Side-chain swaps in a minibinder against a bacterial VOC family protein

The target was a bacterial VOC family protein: MAKRVTAAKKRTKAKPAAKAKRTARPRPAAKKTQAPMIQRIAFTMFAIEDATRARDFYENVLGFTRGLASPDGAWTEYDLPGGGCLALFRHPNPAFARPGGGASVAFEVADLDALNKRLVTAGVSYQGDVVRGPHCRMSNILDTEGNAIILHQLDRA

The starting minibinder was: GLTAQELIDTLKEVLQYMDPGPASRMFAFVMQKLQLNPDLSDMEIYDLFEVQFKIIRDVLKDDGNPKNKPAIEKIEKVLKRIEEEKKKLKQ

Predicted starting complex, target first:
């Protein structure tokens, strides 16, 4: 089927200048950009039980420098020199600890709306609507294995 | 009672007093827990926000900037309201 194949009759021989075949329909809405939409791991969050023990491990064994942290240890952040952040959280309610899950990953994305359009078309499982924070927008998705992923777009400064 | 949306709105307001990185991460944490767990009970929702508000309050207090005072006051109000609502659930 050669289409871009035209409505043939209107293309009399006096008009062969464009033997435009109506071949394949335009490629699906492929973006013309070279840059990938998913840019980097933005942050990871680990659940912990004992903030003193965990802080000692990350700081004194692994050599991380403590960033923003709550005094009681319920929240600790480590900004790594290559970029990205590890956040440690302690929560007393077990509803917020996932058995076997351990960590959440967030990817920083260049254009959340464009990526969501692609992923919805691809059938990706979305857990709720896009949410708007004070400095970001995000979507929550599941991979095929049930792992939770945040698609995160920080507002431009 | 105190709704999840009211709690989300308060969270967004007080997080504006923090740097964008930590603020976005704390917001992402809470919203992910809500979105992954659509069937949370009211008690579980209150527990989620109570812990997060205490974290933010204590970070803002430790920062020591007087500009944080309105956020700290708003957090203390919502924490008291959460405690009252939790007591109603136990009755």
């Amino acid at each position: 089927m050669a289409k871009r194949v035209t409505a043939a009759k209107k293309r009399t021989k006096a008009k062969p200048a464009a033997k435009a075949k109506r071949t394949a329909r335009p490629r699906p809405a492929a973006k013309k950009t070279q840059a990938p939409m998913i840019q980097r791991i933005a942050f990871t969050m680990f659940a912990i039980e004992d903030a003193t023990r965990a802080r000692d491990f990350y700081e004194n064994v692994l050599g991380f420098t403590r960033g923003l942290a709550s005094p009681d240890g319920a929240w600790t952040e480590y900004d790594l020199p290559g970029g990205g952040c590890l956040a440690l959280f302690r929560h007393p309610n077990p509803a917020f600890a996932r058995p076997g899950g351990g960590a959440s990953v967030a990817f920083e994305v260049a254009d959340l709306d464009a990526l969501n359009k692609r992923l919805v078309t691809a059938g990706v499982s979305y857990q709720g609507d896009v949410v708007r924070g004070p400095h970001c927008r995000m979507s929550n998705i599941l991979d095929t294995e049930g792992n939770a992923i945040i698609l995160h777009q920080l507002d431009r400064a | 009672g105190l709704t999840a949306q009211e709690l989300i709105d308060t969270l967004k307001e007080v997080l504006q007093y923090m740097d964008p990185g930590p603020a976005s991460r704390m917001f992402a944490f809470v919203m992910q827990k809500l979105q992954l767990n659509p069937d949370l009970s009211d008690m579980e929702i209150y527990d989620l926000f109570e812990v997060q508000f205490k974290i933010i309050r204590d970070v803002l207090k430790d920062d020591g900037n007087p500009k944080n005072k309105p956020a700290i006051e708003k957090i203390e109000k919502v924490l008291k309201r959460i405690e009252e609502e939790k007591k109603k659930l136990k009755q």

All structures and binding outcomes here were computed rather than measured.

The first trial introduced p.Pro22Ala and p.Val59Asp, and predicted binding deteriorated. Binder Pro22 had rested against target Leu68 and Glu77, and binder Val59 against target Leu68 and Ser70. The variant could not be placed reliably, leaving its contacts unknown, though a charge beside leucine was a plausible liability. The starting design remained the parent sequence, the best so far and the basis for the next trial.

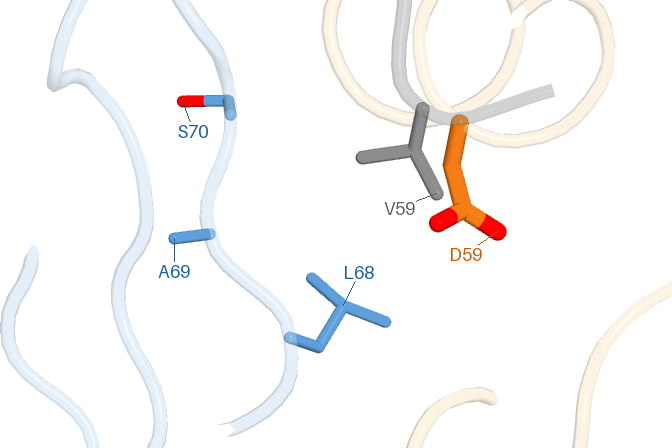
The p.Val59Asp swap near target Leu68, Ala69 and Ser70, with the old side chain gray, the new one orange and target residues blue. Each close-up shows one of several predicted models, with close polar atoms joined by dashes; some don't hold up in repeat predictions, and the text doesn't count them.

In trial 2, p.Asp19Pro with p.Ser24Asp outperformed the parent sequence in the predictions. Neither original residue had a steady target contact. Now binder Pro19 met target Leu68, while binder Asp24 lay against target His135 and Cys136 and hydrogen-bonded to the His135 backbone. Binder Leu15 and Phe27 also gained contact with target Pro134. Either swap could have supplied the benefit, and both were carried forward.

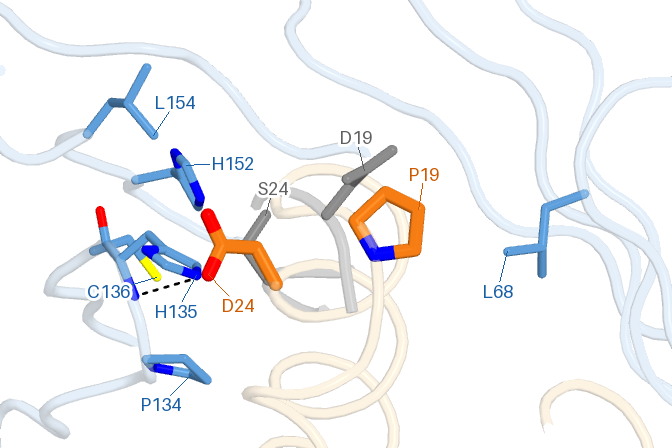
The p.Ser24Asp and p.Asp19Pro swaps with target Leu68, Pro134, His135 and Cys136.

Trial 3, p.Phe27Tyr, was computed to be about equivalent to the parent sequence. Tyrosine preserved the ring's packing along target loop residues Val131, Gly133 and Pro134 and added Arg132, but binder Lys12 lost its hydrogen bond to that arginine's backbone. The two effects may have cancelled, and the swap was not kept.

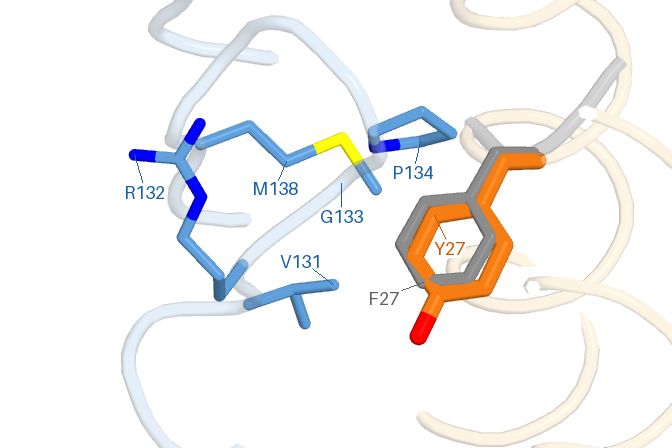
The p.Phe27Tyr swap beside target Val131, Arg132, Gly133 and Pro134.

With p.Glu44Ser and p.Leu48Ser in trial 4, predicted affinity was far lower. Binder position 44 only grazed the target before and after. Binder Ser48 still touched target Phe96, as leucine had, but a small polar side chain covers an aromatic ring poorly. That was a likely cause, although the swaps were not separated.

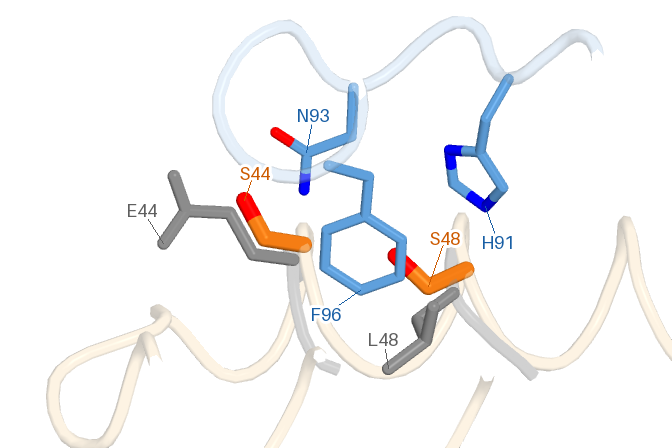
The p.Leu48Ser and p.Glu44Ser swaps near target His91, Asn93 and Phe96.

Trial 5 combined p.Asp24Trp and p.Val59Phe, giving a variant expected to bind far less tightly. Binder Trp24 lost aspartate's hold on target His135 and Cys136, and binder Lys12, Leu15 and Pro20 lost their contacts with the adjoining target loop. Binder Phe59 kept target Leu68 but lost Ser70. Either ring may have been too bulky for its site.

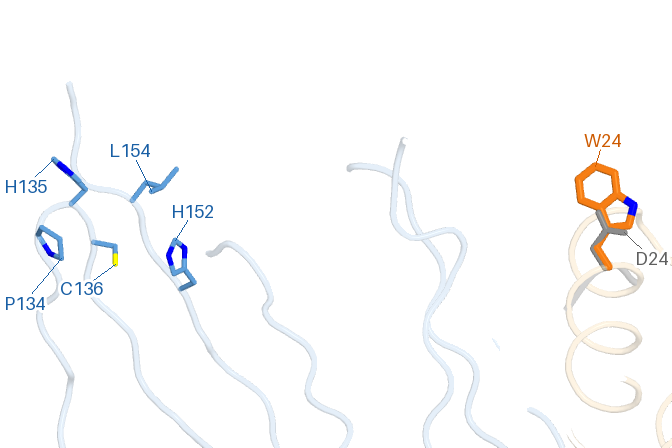
The p.Asp24Trp swap near target Pro134, His135 and Cys136.

Trial 6 made p.Val59Ile, and modelled binding improved. From the binder's third helix, valine had touched target Leu68 and Ser70, and isoleucine reached Ala69 as well. One extra carbon apparently fitted this loop more fully while preserving a branched, nonpolar shape. The swap joined the parent sequence.

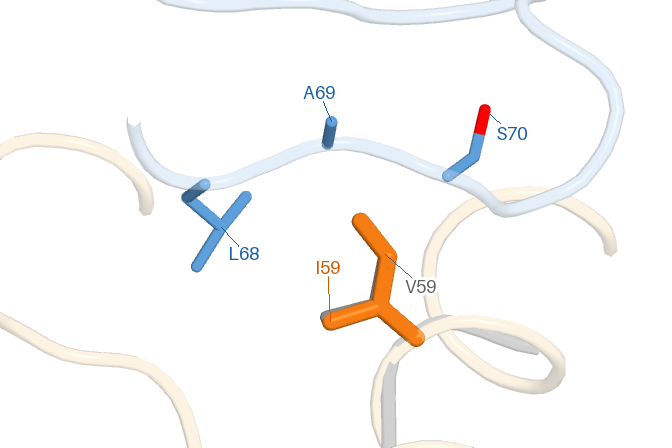
The p.Val59Ile swap beside target Leu68, Ala69 and Ser70.

In trial 7, p.Leu36Thr was predicted to underperform the parent sequence. Leu36, in the binder's second helix, had spanned target Gln127 and Ala148, whereas threonine reached only Gln127. The shorter, more polar side chain probably covered this patch less well.

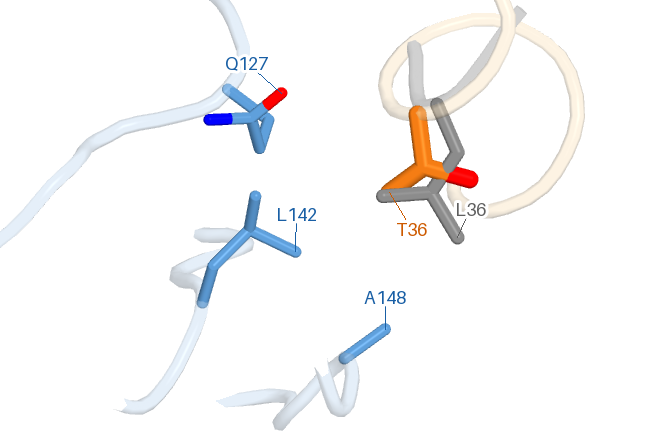
The p.Leu36Thr swap with target Gln127, Leu142 and Ala148.

Trial 8 paired p.Pro22Ser with p.Asp62Glu, and the computed result was better. Binder Ser22 traded proline's packing against target Leu68 and Glu77 for a hydrogen bond to Glu77, whose carboxylate suits a hydroxyl donor. Binder position 62 touched target Pro71 either way. Elsewhere, binder Lys33 gained target Phe89 and binder Met18 lost target Leu68. The hydrogen bond offered a plausible explanation, but neither swap was tested alone. Both were kept.

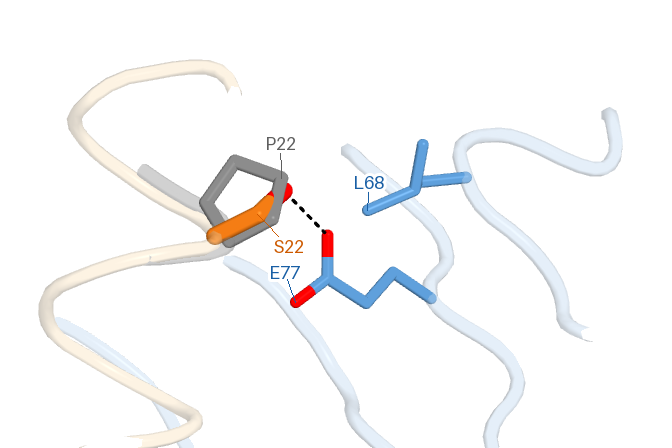
The p.Pro22Ser swap near target Leu68 and Glu77, with the old binder laid onto the new pose.

For p.Glu44Asn and p.Glu62Met in trial 9, predicted affinity was lower. Binder Asn44 turned glancing contacts into a hydrogen bond with target Asn93 and packing against Phe96, while binder Met62 stayed on target Pro71. However, binder Pro19 left target Leu68, and binder Lys33 lost its hydrogen bond to the target's Phe96 backbone. Those losses may have outweighed the local gains.

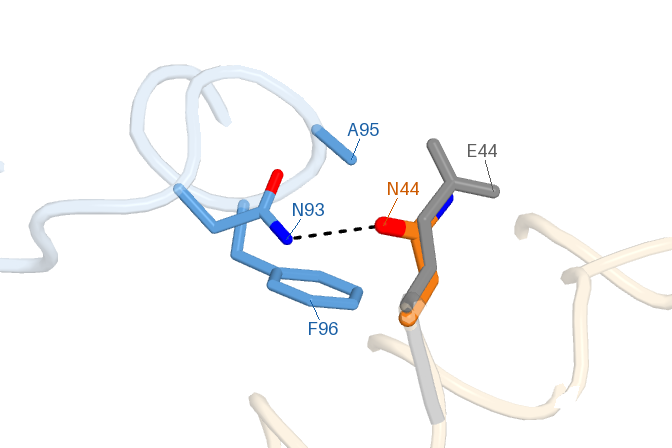
The p.Glu44Asn swap near target Asn93, Ala95 and Phe96.

Trial 10, p.Asp24Glu with p.Glu44Asp, was expected to bind less tightly than the parent sequence. Binder Asp44 gained a hydrogen bond to target Asn93 and leaned on Phe96, but binder Glu24 no longer held target His135 or Cys136. Since glutamate carries the same charge as aspartate, side-chain length seemed to matter at position 24.

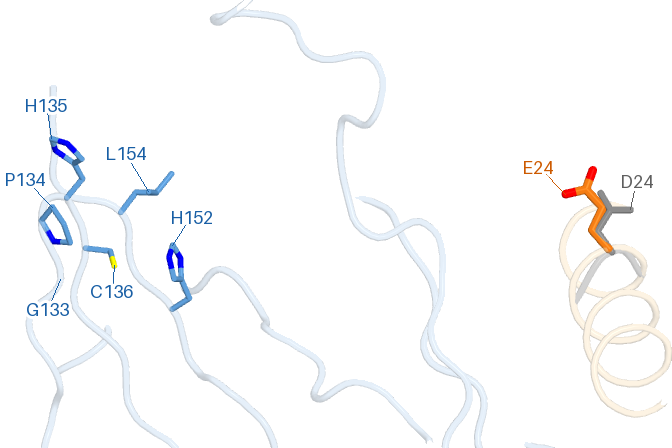
The p.Asp24Glu swap beside target Pro134, His135 and Cys136.

Trial 11 introduced p.Asn37Thr and p.Leu48Lys, and predicted binding deteriorated sharply. Binder loop residue Asn37 had only brushed target Ala95 and Phe96, while binder Leu48 had sat against that phenylalanine. Neither replacement made a steady contact, and binder Gln32 and Lys33 lost hydrogen bonds to the target. As in trial 4, the pair suggested a need for a hydrophobic residue at 48 without proving it.

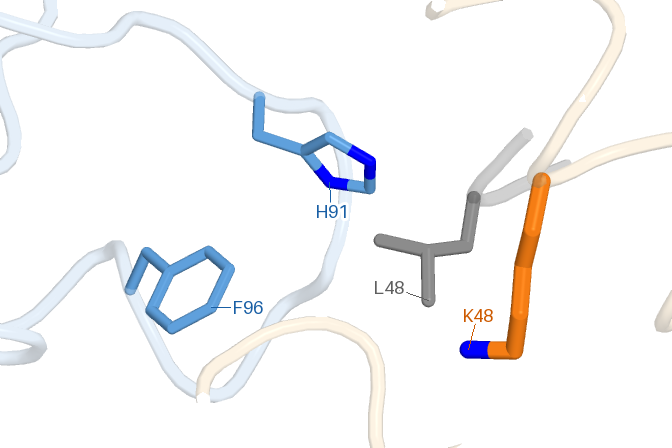
The p.Leu48Lys swap with target His91 and Phe96.

In trial 12, p.Gln32Ser underperformed the parent sequence in the modelling. Binder Gln32 had hydrogen-bonded to Ser104 and Asn140 in the target's strands and rested against Ile150. Serine merely skimmed target Asn140 and Ile150. Though still polar, it was probably too short to make the same bonds.

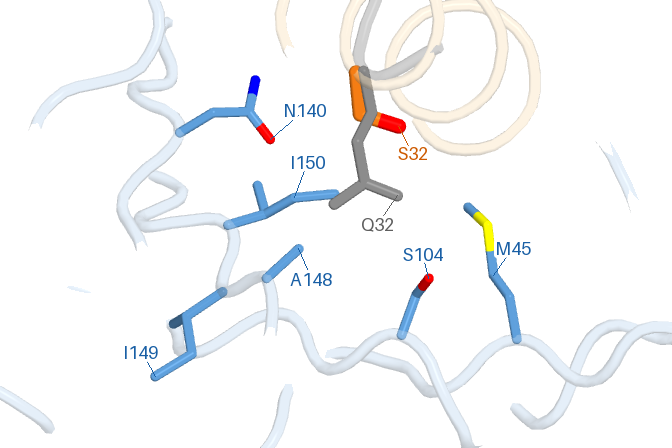
The p.Gln32Ser swap near target Ser104, Asn140 and Ile150.

Trial 13 combined p.Val51Phe and p.Ile55Val, and the prediction was worse. Binder Val51 had touched target His91, and phenylalanine added Ala74, Trp75, Arg90 and Pro92. Meanwhile, binder Val55 kept target Trp75 but lost Ala74, and binder Lys33 lost both its packing with target Phe89 and its bond to the Phe96 backbone. The larger ring may have gained its contacts at its neighbours' expense, or trimming position 55 may have been the cost.

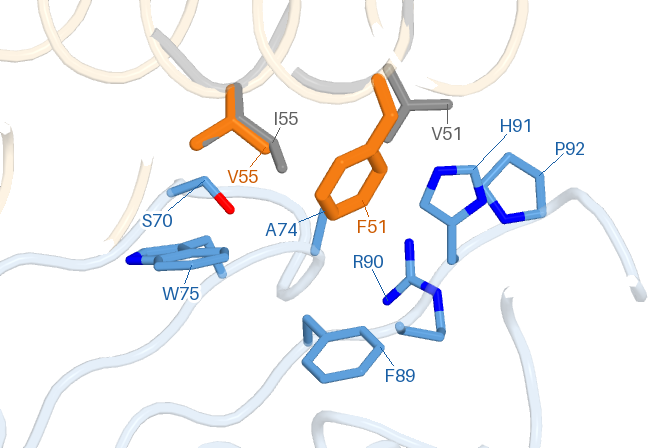
The p.Val51Phe and p.Ile55Val swaps with target Ala74, Trp75, Phe89 and His91.

With p.Asp24Ser and p.Leu36Gly in trial 14, computed affinity was lower. Binder Ser24 retained target Cys136 and hydrogen-bonded to His152 instead of the His135 backbone. Binder Gly36 made only faint contact with target Gln127, where leucine had packed, and binder Gln32 lost its bond to target Asn140. Glycine also tends to destabilize helices, so either swap could have contributed.

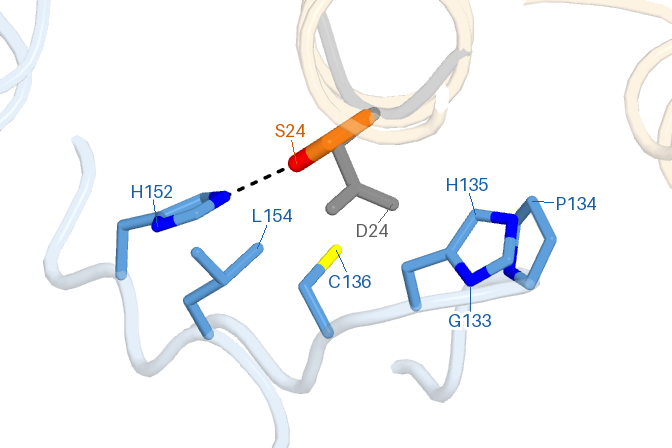
The p.Asp24Ser swap near target His135, Cys136 and His152.

Trial 15, p.Phe27Gln with p.Lys33Arg, was predicted to bind less tightly. Binder Arg33 reproduced lysine's contacts with target Phe89 and Phe96. Binder Gln27, however, gave up the ring's packing along target Val131, Gly133 and Pro134, and binder Lys12, Leu15 and Pro20 lost their hold on the same loop. Given that tyrosine had been tolerated, this pointed toward an aromatic preference at 27.

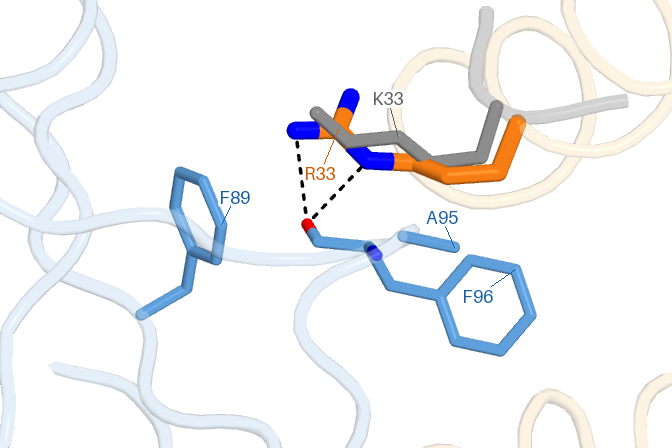
The p.Lys33Arg swap beside target Phe89, Ala95 and Phe96.

Trial 16 made p.Ser22Met and p.Arg25Met, and modelled binding deteriorated greatly. Both original binder residues had engaged target Glu77, serine through a hydrogen bond and arginine through a salt bridge. The arginine had also lain against target Phe43 and Cys85. No dependable arrangement of the complex emerged, but methionine can replace neither polar interaction, which may explain the decline.

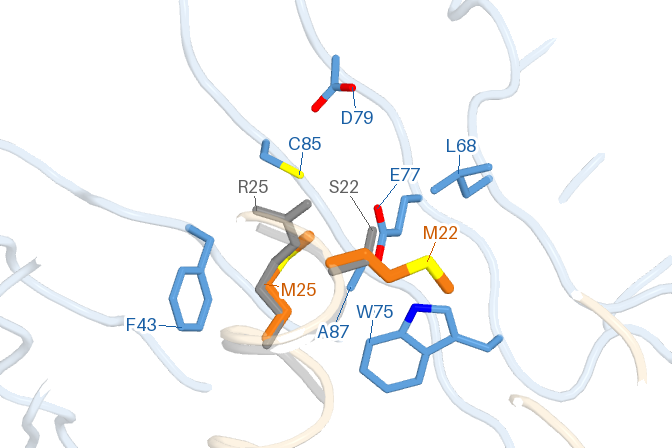
The p.Arg25Met and p.Ser22Met swaps with target Phe43, Glu77 and Cys85.

The best design overall came from trial 8 and carried p.Asp19Pro, p.Pro22Ser, p.Ser24Asp, p.Val59Ile and p.Asp62Glu. Its interface was confidently modelled, and its predicted binding was far better than that of the starting design.

Its sequence was: GLTAQELIDTLKEVLQYMPPGSADRMFAFVMQKLQLNPDLSDMEIYDLFEVQFKIIRDILKEDGNPKNKPAIEKIEKVLKRIEEEKKKLKQ

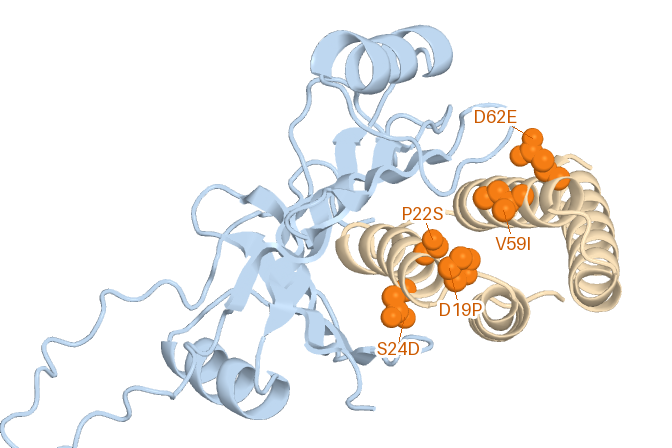
The final complex, with the target pale blue, the binder pale orange and side chains that differ from the start as orange spheres.

Against this target, the predictions favored an interface carried largely by the binder's second helix. Its polar contacts came from a small donor and a positive charge, binder Ser22 and Arg25, at target Glu77; a short acid, binder Asp24, at the target's His135 backbone; and a long amide, binder Gln32, reaching target Ser104 and Asn140. Its packing came from an aromatic at 27 along the target's Val131 to Pro134 loop and a leucine at 36 by target Gln127. Binder Lys33 engaged target Phe89 and Phe96, while binder Met26 and Phe29, never varied, covered target Trp75. On the third helix, the predictions favored aliphatic side chains: binder Leu48 at target Phe96, binder Val51 and Ile55 at target His91 and Trp75 respectively, and binder Ile59 along target Leu68 to Ser70.

The predictions argued against shortening binder residues 32 or 36, which, like the gain from Ile59, rested on single swaps. Paired swaps more tentatively argued against replacing Asp24, removing the ring at 27, putting a polar residue at 48, placing a charge at 59 or a bulky ring at 51 or 59, and leaving target Glu77 without polar partners. Variants that added contacts at binder positions 44 or 51 while losing established ones elsewhere were also disfavored.